# An antibody Fv against a DUF982 domain-containing protein

Our starting design is an antibody Fv lying across the helices of its target, a DUF982 domain-containing protein. Every structure and binding effect here is computed rather than measured, and may be mistaken.

Target sequence: MPNTAAKLEPVVSTLAFFPLASRRDMVRGAAVTLDRLQGNDATIYWRATCRQLGAELLDLGCPEDVMRGEIMNFQDAVQMELMWLHRNEEARG

Starting design: VH: QVQLVQSGAEVKKPGASVKVSCKASGYTFTNYYMHWVRQAPGQGLEWMGYIAPRSGNAKYNEKFRGKATMTSDTSASTAYMELSSLRSDDTAVYYCARAEDFDMDFLYWGQGTTVTVSS VL: DIVMTQSPSTLSASVGDRVTITCKASQDISDTLAWYQQKPGKAPKLLISDATSLQSGVPSRFSGSGSGTEFTLTISSLQPDDFATYFCQQHSFWTATFGQGTKLEIK

The predicted pose of the binder on its target:
């Protein structure tokens, strides 16, 4: 059935004001999840996360080129957060 | 028609430094990491790290931390890797590479830059 | 750290042979494995990603199989163009680790 709610609902407009990398709740949440996962599970989680976020951006009308830039910035922010988390773990011994 | 064109071969003495360039075309340079992979003569491939052109952040394989410095110039769509304090065992072919998607399956490669460090 | 171990290190074969190259991971990597072909003086060429997914333009005589810790690249009928060195690679968003390579030589 077609979903009339798909027409321009305000909740999706919040993505127009922030890059994904500026969503600290999302960046930290992904980093904490990756920190708890091991090897293969972390890779599976990350692929699913990037594909889901990419699909959501495309559904909001984001051009593919812009979506790729957003996901790349998000990945970079998550990797920086992961390095911070790992340094704190090393300091605790 | 993604294309990565690297700078030419270099011959250096121990203790010198070298800066290899990789000019990208055929895609939006700031949407993808640029990776560097080395291959010593008769040896396999070693991933060295990447530069994120949009942020300027780099991530290094720990083996090459302190040896390699990865940067980029977004206005020139060009990535750089500088090797410092060269030793004879830094002699290798150095490739830039770009993945197709969100992880490190490298679909696009530069032609390679041979760096020779001879005493 | 994930270690990727290829076997054999060198393989001699004739045109028309079926060739199998094995790659073992030191831990479970699911299907996050790529295969590359490299000819002397050339950059590596991506053949297969995600253990089994053949890249566009790669001949169908190449196939990949496996998951977890053991993976296989198979060439069903070796052609003259296939004599090269082959590398496996564990791939992720975090790091990349290559096997040491398998040199495929003409017998």
């Amino acid at each position: 059935m077609p979903n009339t709610a798909a027409k321009l609902e305000p909740v999706v407009s919040t993505l127009a004001f922030f890059p994904l990398a500026s969503r600290r709740d999302m960046v930290r949440g992904a980093a904490v999840t990756l920190d708890r996962l091991q090897g293969n599970d972390a890779t599976i989680y990350w692929r699913a996360t990037c594909r889901q976020l990419g699909a959501e951006l495309l559904d909001l009308g984001c051009p593919e080129d812009v979506m790729r830039g957003e996901i790349m910035n998000f990945q970079d922010a998550v990797q920086m957060e992961l390095m911070w988390l790992h340094r704190n773990e090393e300091a605790r011994g | 028609q993604v294309q990565l064109v690297q700078s030419g071969a270099e011959v250096k003495k121990p203790g010198a430094s070298v800066k290899v360039s990789c000019k990208a075309s055929g895609y939006t340079f700031t949407n993808y990491y640029m990776h560097w992979v080395r291959q010593a003569p008769g040896q396999g491939l070693e991933w060295m790290g990447y530069i994120a052109p949009r942020s300027g952040n780099a991530k290094y394989n720990e083996k090459f931390r302190g040896k390699a410095t990865m940067t980029s110039d977004t206005s020139a769509s060009t990535a750089y890797m500088e090797l410092s304090s060269l030793r004879s065992d830094d002699t290798a072919v150095y490739y830039c590479a770009r993945a197709e998607d969100f992880d490190m399956d490298f679909l696009y490669w530069g032609q390679g830059t041979t760096v020779t460090v001879s005493s | 750290d994930i270690v990727m171990t290829q076997s054999p290190s060198t393989l001699s074969a004739s045109v028309g042979d079926r060739v199998t190259i094995t790659c073992k991971a030191s831990q479970d990597i699911s299907d996050t494995l790529a295969w590359y072909q490299q000819k002397p003086g050339k950059a590596p060429k991506l053949l297969i990603s995600d253990a089994t997914s053949l890249q566009s333009g790669v001949p169908s005589r190449f196939s990949g199989s496996g998951s977890g810790t053991e993976f296989t690249l198979t060439i069903s009928s070796l052609q003259p163009d296939d004599f090269a060195t082959y590398f496996c690679q564990q791939h992720s968003f975090w790091t990349a680790t290559f096997g040491q390579g398998t040199k495929l030589e003409i017998k």

Numbering runs sequentially along each chain, not by an antibody scheme. Heavy Thr28, Asn31, Tyr32 and Tyr33 follow the target from Asp65 to Asp76, while heavy Phe102 rests against target Cys50 and Ile71. Heavy Asp103 and light Asp31 and Asp50 form salt bridges with target Arg47. Light Phe93 and Trp94 cover a patch around target Trp46, Gln79 and Leu82.

## Heavy Y33P and light S92K

Do heavy Y33P and light S92K leave the antibody binding better or worse than the starting design?

Result: Far worse, by prediction. Heavy Tyr33 lies against target Met72 and hydrogen-bonds to the target backbone at Asp76, and light Ser92 meets target Thr43. The candidate cannot be placed reliably, so its contacts are unknown. Proline may distort the backbone and lysine may crowd its site, but we cannot separate their effects.

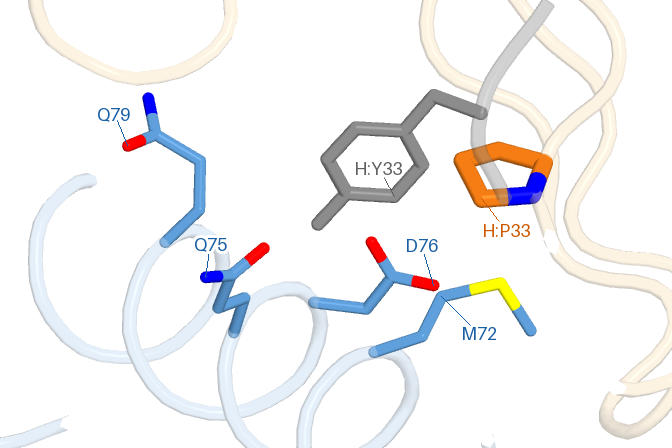
Heavy Y33P is shown with the old side chain gray, the new one orange, and target Met72, Gln75, Asp76 and Gln79 blue. Throughout, dashed lines are the polar contacts of just the one model drawn; the text goes by what most predictions agree on, which may be fewer bonds.

## Heavy R54Y

If heavy R54Y goes in, is the complex more or less stable?

Result: About equally stable in the model. Arginine stretches along target Gly69, Met72 and Asn73, whereas tyrosine keeps only Asn73. Apparently the positive charge and wider reach bring little net benefit. The starting design remains the running best.

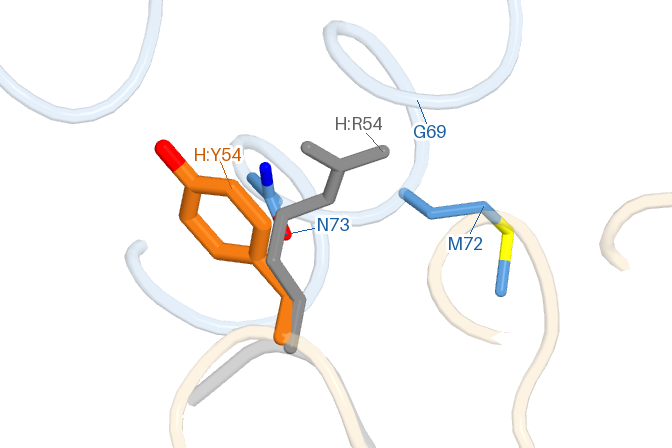
Heavy R54Y appears beside target Gly69, Met72 and Asn73.

## Light H91D and W94L

Should light H91D with W94L be avoided?

Result: Not necessarily; the pair is predicted to be neutral, and is not kept. Light residue 91 only grazes target Thr43 and Arg47 in either form. Light Leu94 gives up tryptophan's contact with target Leu82 and just brushes Gln79. Elsewhere, heavy Asp101 gains a salt bridge to target Arg51 as light Asp31 loses its bridge to target Arg47, so gains and losses may cancel.

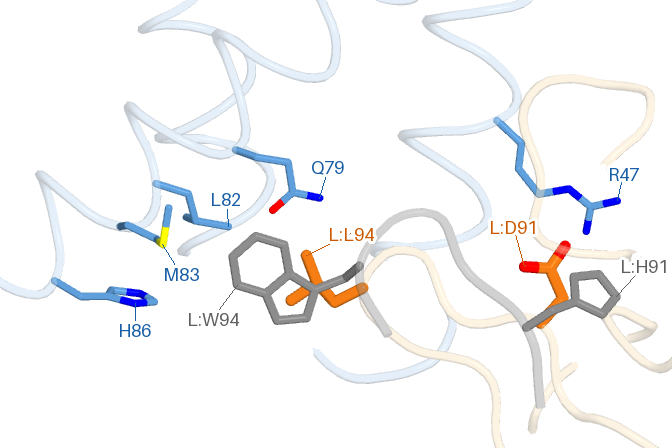
Light W94L and H91D are drawn with target Arg47, Gln79, Leu82, Met83 and His86.

## Light D28N

For light D28N, which way does binding move?

Result: Neither way, as computed. Aspartate and asparagine both skim target Asn40, suggesting that charge matters little at this edge of the interface. The running best stands.

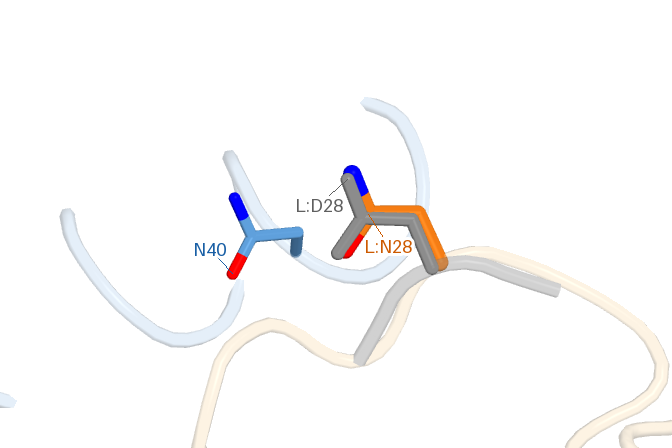
Light D28N sits near target Asn40.

## Heavy D105Y and light W94N

Tell me whether heavy D105Y with light W94N binds better or worse than the running best.

Result: Better, the prediction says, and both replacements carry forward. Heavy residue 105 has no lasting target contact before or after, and light Asn94 lets go of target Gln79 and Leu82. Meanwhile, light Phe93 reaches target Ala42 and leaves Gln75, and heavy Asp101 bridges to target Arg51. That bridge also forms in the neutral light H91D and W94L candidate. The contacts do not readily explain the gain, and neither replacement can claim it alone.

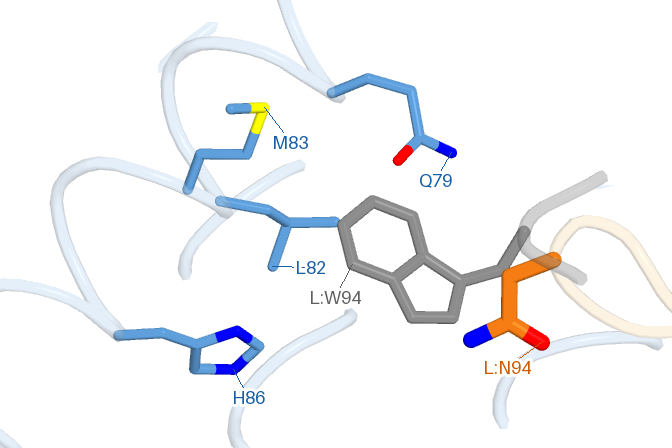
Light W94N is shown with target Gln79, Leu82, Met83 and His86.

## Light F93H

Would light F93H make the complex more or less stable?

Result: Less stable, as modelled. Phenylalanine nestles among target Leu34, Ala42, Thr43, Trp46 and Leu82. Histidine adds a hydrogen bond to target Thr43 but loses Leu82, and heavy Asn57 parts from target Asp76 and Met80. This mostly nonpolar pocket probably prefers the more hydrophobic ring, so phenylalanine stays.

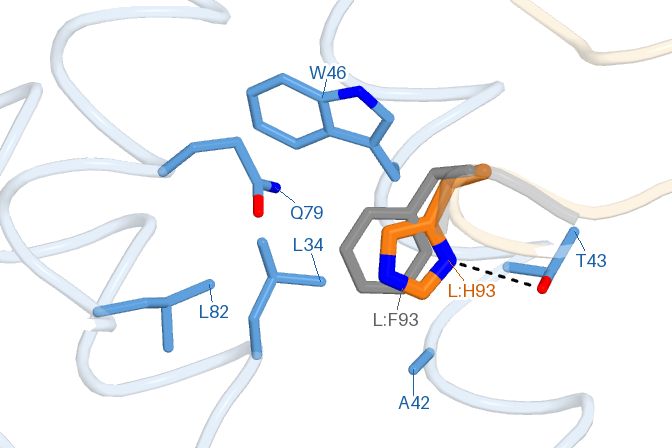
Light F93H lies among target Leu34, Ala42, Thr43, Trp46, Gln79 and Leu82.

## Heavy R54S

Is heavy R54S a replacement to avoid?

Result: No, it boosts predicted binding and joins the running best. Arginine by now only leans on target Asn73, and serine hydrogen-bonds to it. Heavy Phe102 trades target Ile71 for Arg47, and heavy Asp101 loses its salt bridge. Since tyrosine also removes the charge, without benefit in the starting design, the advantage may lie in a small polar side chain.

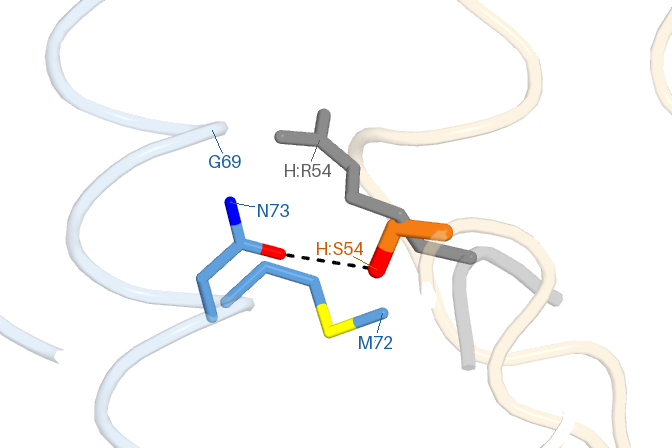
Heavy R54S is drawn beside target Gly69, Met72 and Asn73.

## Heavy E100L

In which direction, if any, does heavy E100L shift binding?

Result: Upward; computed binding improves, and we keep the leucine. Glutamate only brushes target Arg68, and leucine has no persistent target contact. Its neighbours shift, however: heavy Phe102 leaves target Arg47 and gains Met67 and Ile71, while heavy Asp103 moves its salt bridge from target Arg47 to Arg51. Leucine may act indirectly by reshaping this loop, outweighing the loss of heavy Ser54's hydrogen bond.

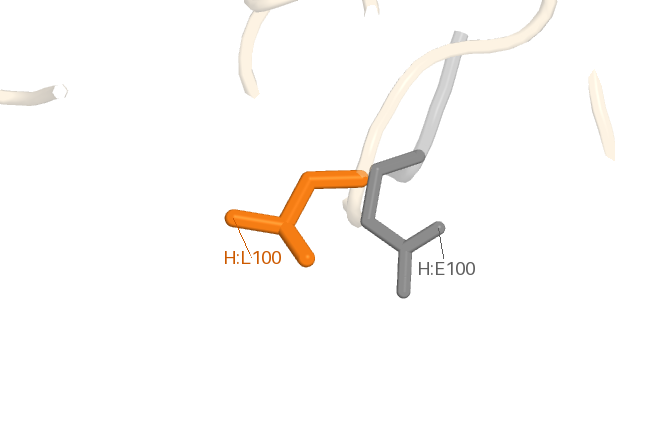
Heavy E100L is shown with no target residue near enough to draw.

## Heavy N31Q and D101L

Do heavy N31Q and D101L leave binding better or worse than in the running best?

Result: Far worse in the prediction. Heavy Asn31 hydrogen-bonds to the target's Asp65 side chain and its backbone at Asp65 and Gly69. Glutamine retains only the Asp65 backbone bond, and heavy Thr28 also loses its bond to that target residue. Heavy Leu101 gains contact with target Arg68, Ile71 and Met72, but heavy Phe102 loses target Met67. The longer amide may disrupt a closely spaced network, though leucine could share the blame.

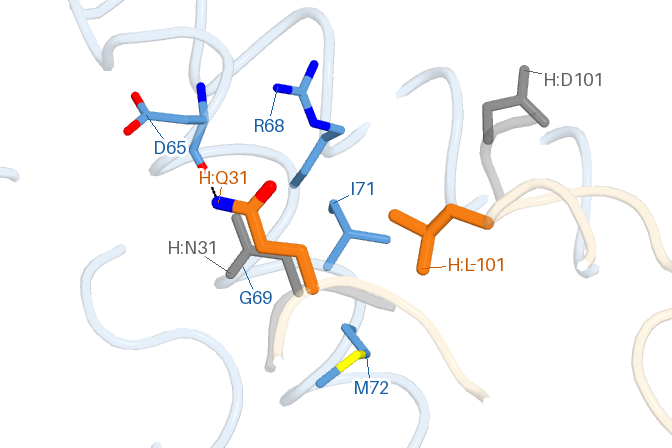
Heavy N31Q and D101L appear with target Asp65, Arg68, Gly69, Ile71 and Met72.

## Heavy N31S and Y33L

With heavy N31S and Y33L, is the complex more or less stable?

Result: Less stable, by computation. Serine merely skims the target around Asp65 and Gly69, where asparagine makes hydrogen bonds. Leucine keeps tyrosine's contact with target Met72 but misses Gln75. Both side chains may be too short for their sites, although the pair does not reveal which costs more.

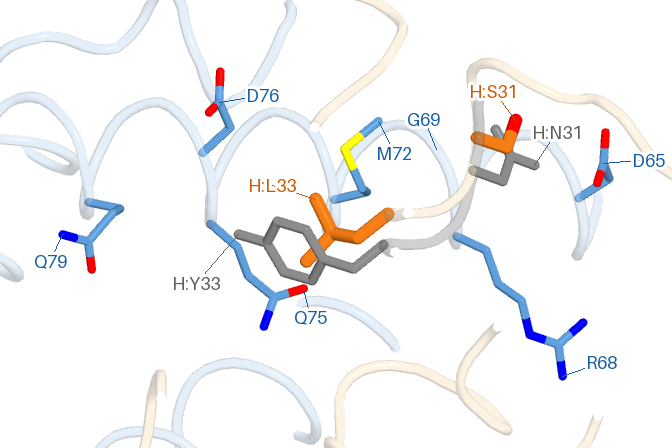
Heavy N31S and Y33L are shown with target Asp65, Arg68, Gly69, Met72, Gln75, Asp76 and Gln79.

## Heavy Y33W

Should we steer clear of heavy Y33W?

Result: Yes, predicted binding drops. Like leucine, tryptophan holds target Met72 and loses Gln75, and heavy Phe102 slips from target Arg51. An aromatic ring is evidently not enough; tyrosine's particular shape seems to suit this site.

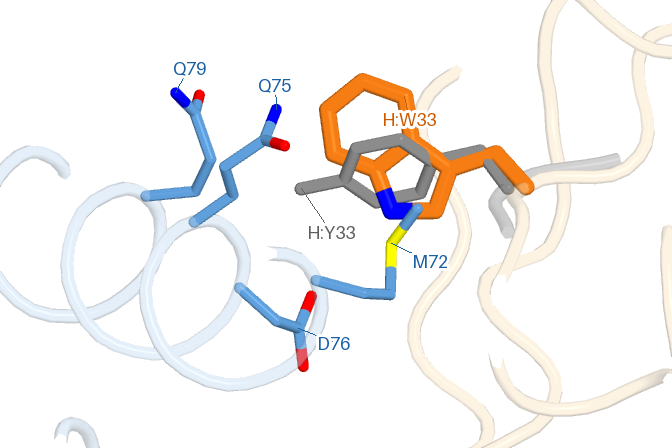
Heavy Y33W faces target Met72, Gln75, Asp76 and Gln79.

## Light D50N

Does light D50N send binding up or down?

Result: Neither, in the model, so aspartate stays. Its salt bridges to target Arg47 and Arg51 give way to asparagine's hydrogen bond with Arg47. Heavy Asp103 picks up a bridge to that same target arginine, suggesting that nearby acids can cover for one another.

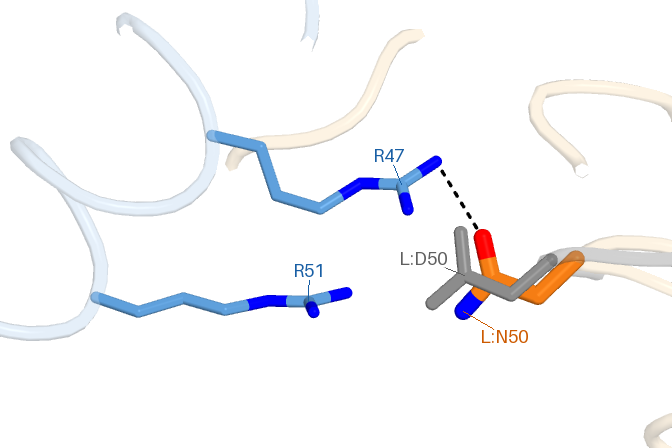
Light D50N is drawn with target Arg47 and Arg51.

## Heavy Y33W and light I29L

Is binding better or worse than in the running best when heavy Y33W comes with light I29L?

Result: It is predicted to be worse. This time tryptophan keeps target Met72 and Gln75 and hydrogen-bonds to Asp76. The light Leu29 backbone bonds to target Asn40, which isoleucine only grazes. Yet heavy Asn57 loses target Asp76, and heavy Phe102 loses target Arg51. Both tryptophan candidates share that last loss, so the bulkier ring may disturb the fit nearby.

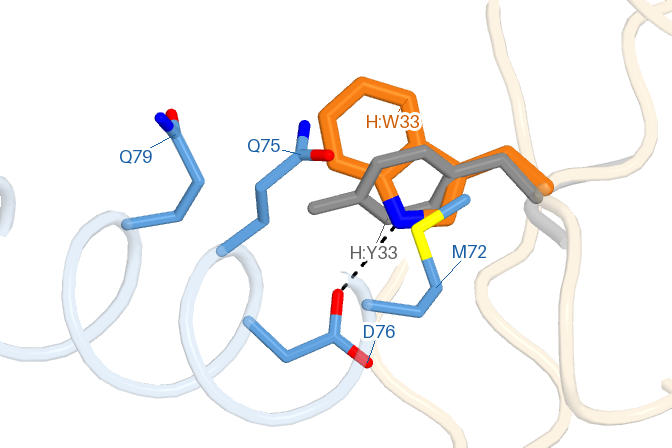
Heavy Y33W is seen beside target Met72, Gln75, Asp76 and Gln79.

## Heavy N31Q and Y32D

If heavy N31Q and Y32D go in, does the complex gain or lose stability?

Result: It loses stability, as computed. Glutamine touches target Asp65 and Gly69 but hydrogen-bonds only backbone to backbone, with Gly69. Aspartate replaces tyrosine's packing against target Arg68 with a salt bridge, while heavy Arg98 ends up near that same positive charge. Repulsion, the missing asparagine bonds or both may outweigh the bridge.

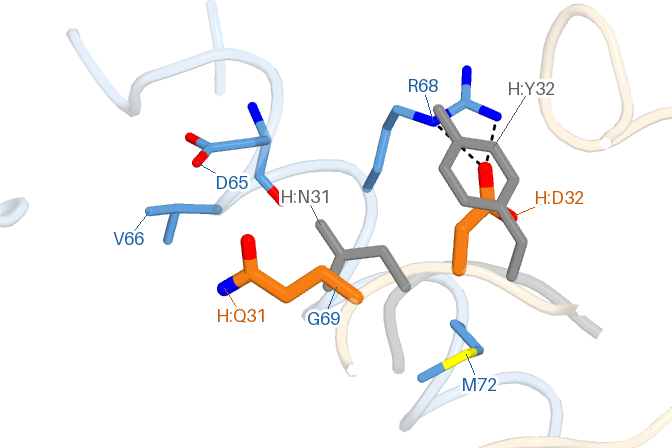
Heavy N31Q and Y32D appear with target Asp65, Val66, Arg68, Gly69 and Met72.

## Heavy Y32W

Should heavy Y32W be avoided?

Result: Not necessarily; expected binding is about equal, and the running best is unchanged. Either ring offers a flat face to target Arg68. New hydrogen bonds, including heavy Ser54 to target Asn73, may offset losses such as heavy Asn31's bond to target Gly69.

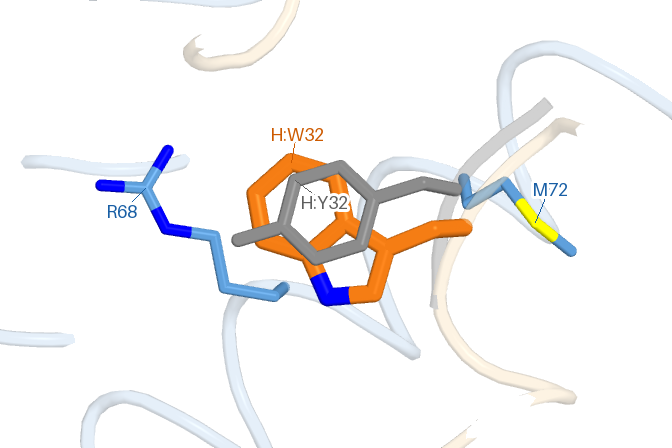
Heavy Y32W is shown near target Arg68 and Met72.

## The overall best design

The best design carries heavy R54S, E100L and D105Y with light W94N. It is predicted to bind far better than the start, through a confidently modelled interface in which light Asn94 now hydrogen-bonds to target Gln79.

Final sequence: VH: QVQLVQSGAEVKKPGASVKVSCKASGYTFTNYYMHWVRQAPGQGLEWMGYIAPSSGNAKYNEKFRGKATMTSDTSASTAYMELSSLRSDDTAVYYCARALDFDMYFLYWGQGTTVTVSS VL: DIVMTQSPSTLSASVGDRVTITCKASQDISDTLAWYQQKPGKAPKLLISDATSLQSGVPSRFSGSGSGTEFTLTISSLQPDDFATYFCQQHSFNTATFGQGTKLEIK

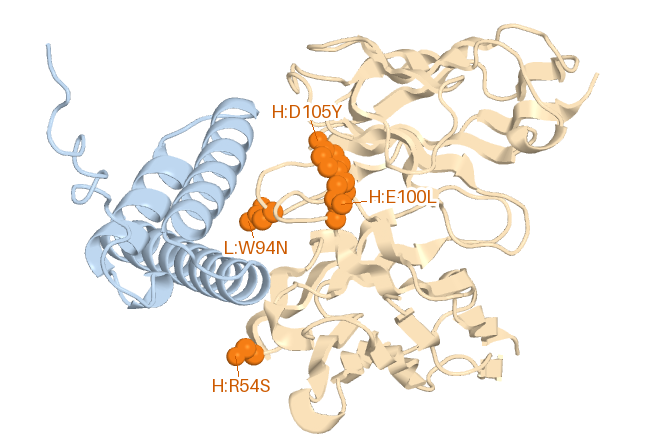
The whole complex shows the target in pale blue, the binder in pale orange and side chains that differ from the start as orange spheres.

## What does this target want?

The predictions favor hydrophobic rings at light Phe93, among target Leu34, Trp46 and Leu82, and, judging from contacts alone, at heavy Phe102, against target Cys50, Met67 and Ile71. They favor asparagine at heavy 31 for bonding to target Asp65 and Gly69, an aromatic at heavy 32 against target Arg68, and tyrosine at heavy 33 over target Met72 and Gln75. Polar heavy Ser55 and Asn57 serve target Asp76. Acids face target Arg47 and Arg51, though the charge at light 50 appears dispensable.

Around this core, the models prefer a small serine at heavy 54, leucine over glutamate at heavy 100, and heavy Tyr105 together with light Asn94. They disfavor histidine at light 93 and every tested candidate that replaces heavy Asn31 or Tyr33, even when it brings a new hydrogen bond or salt bridge.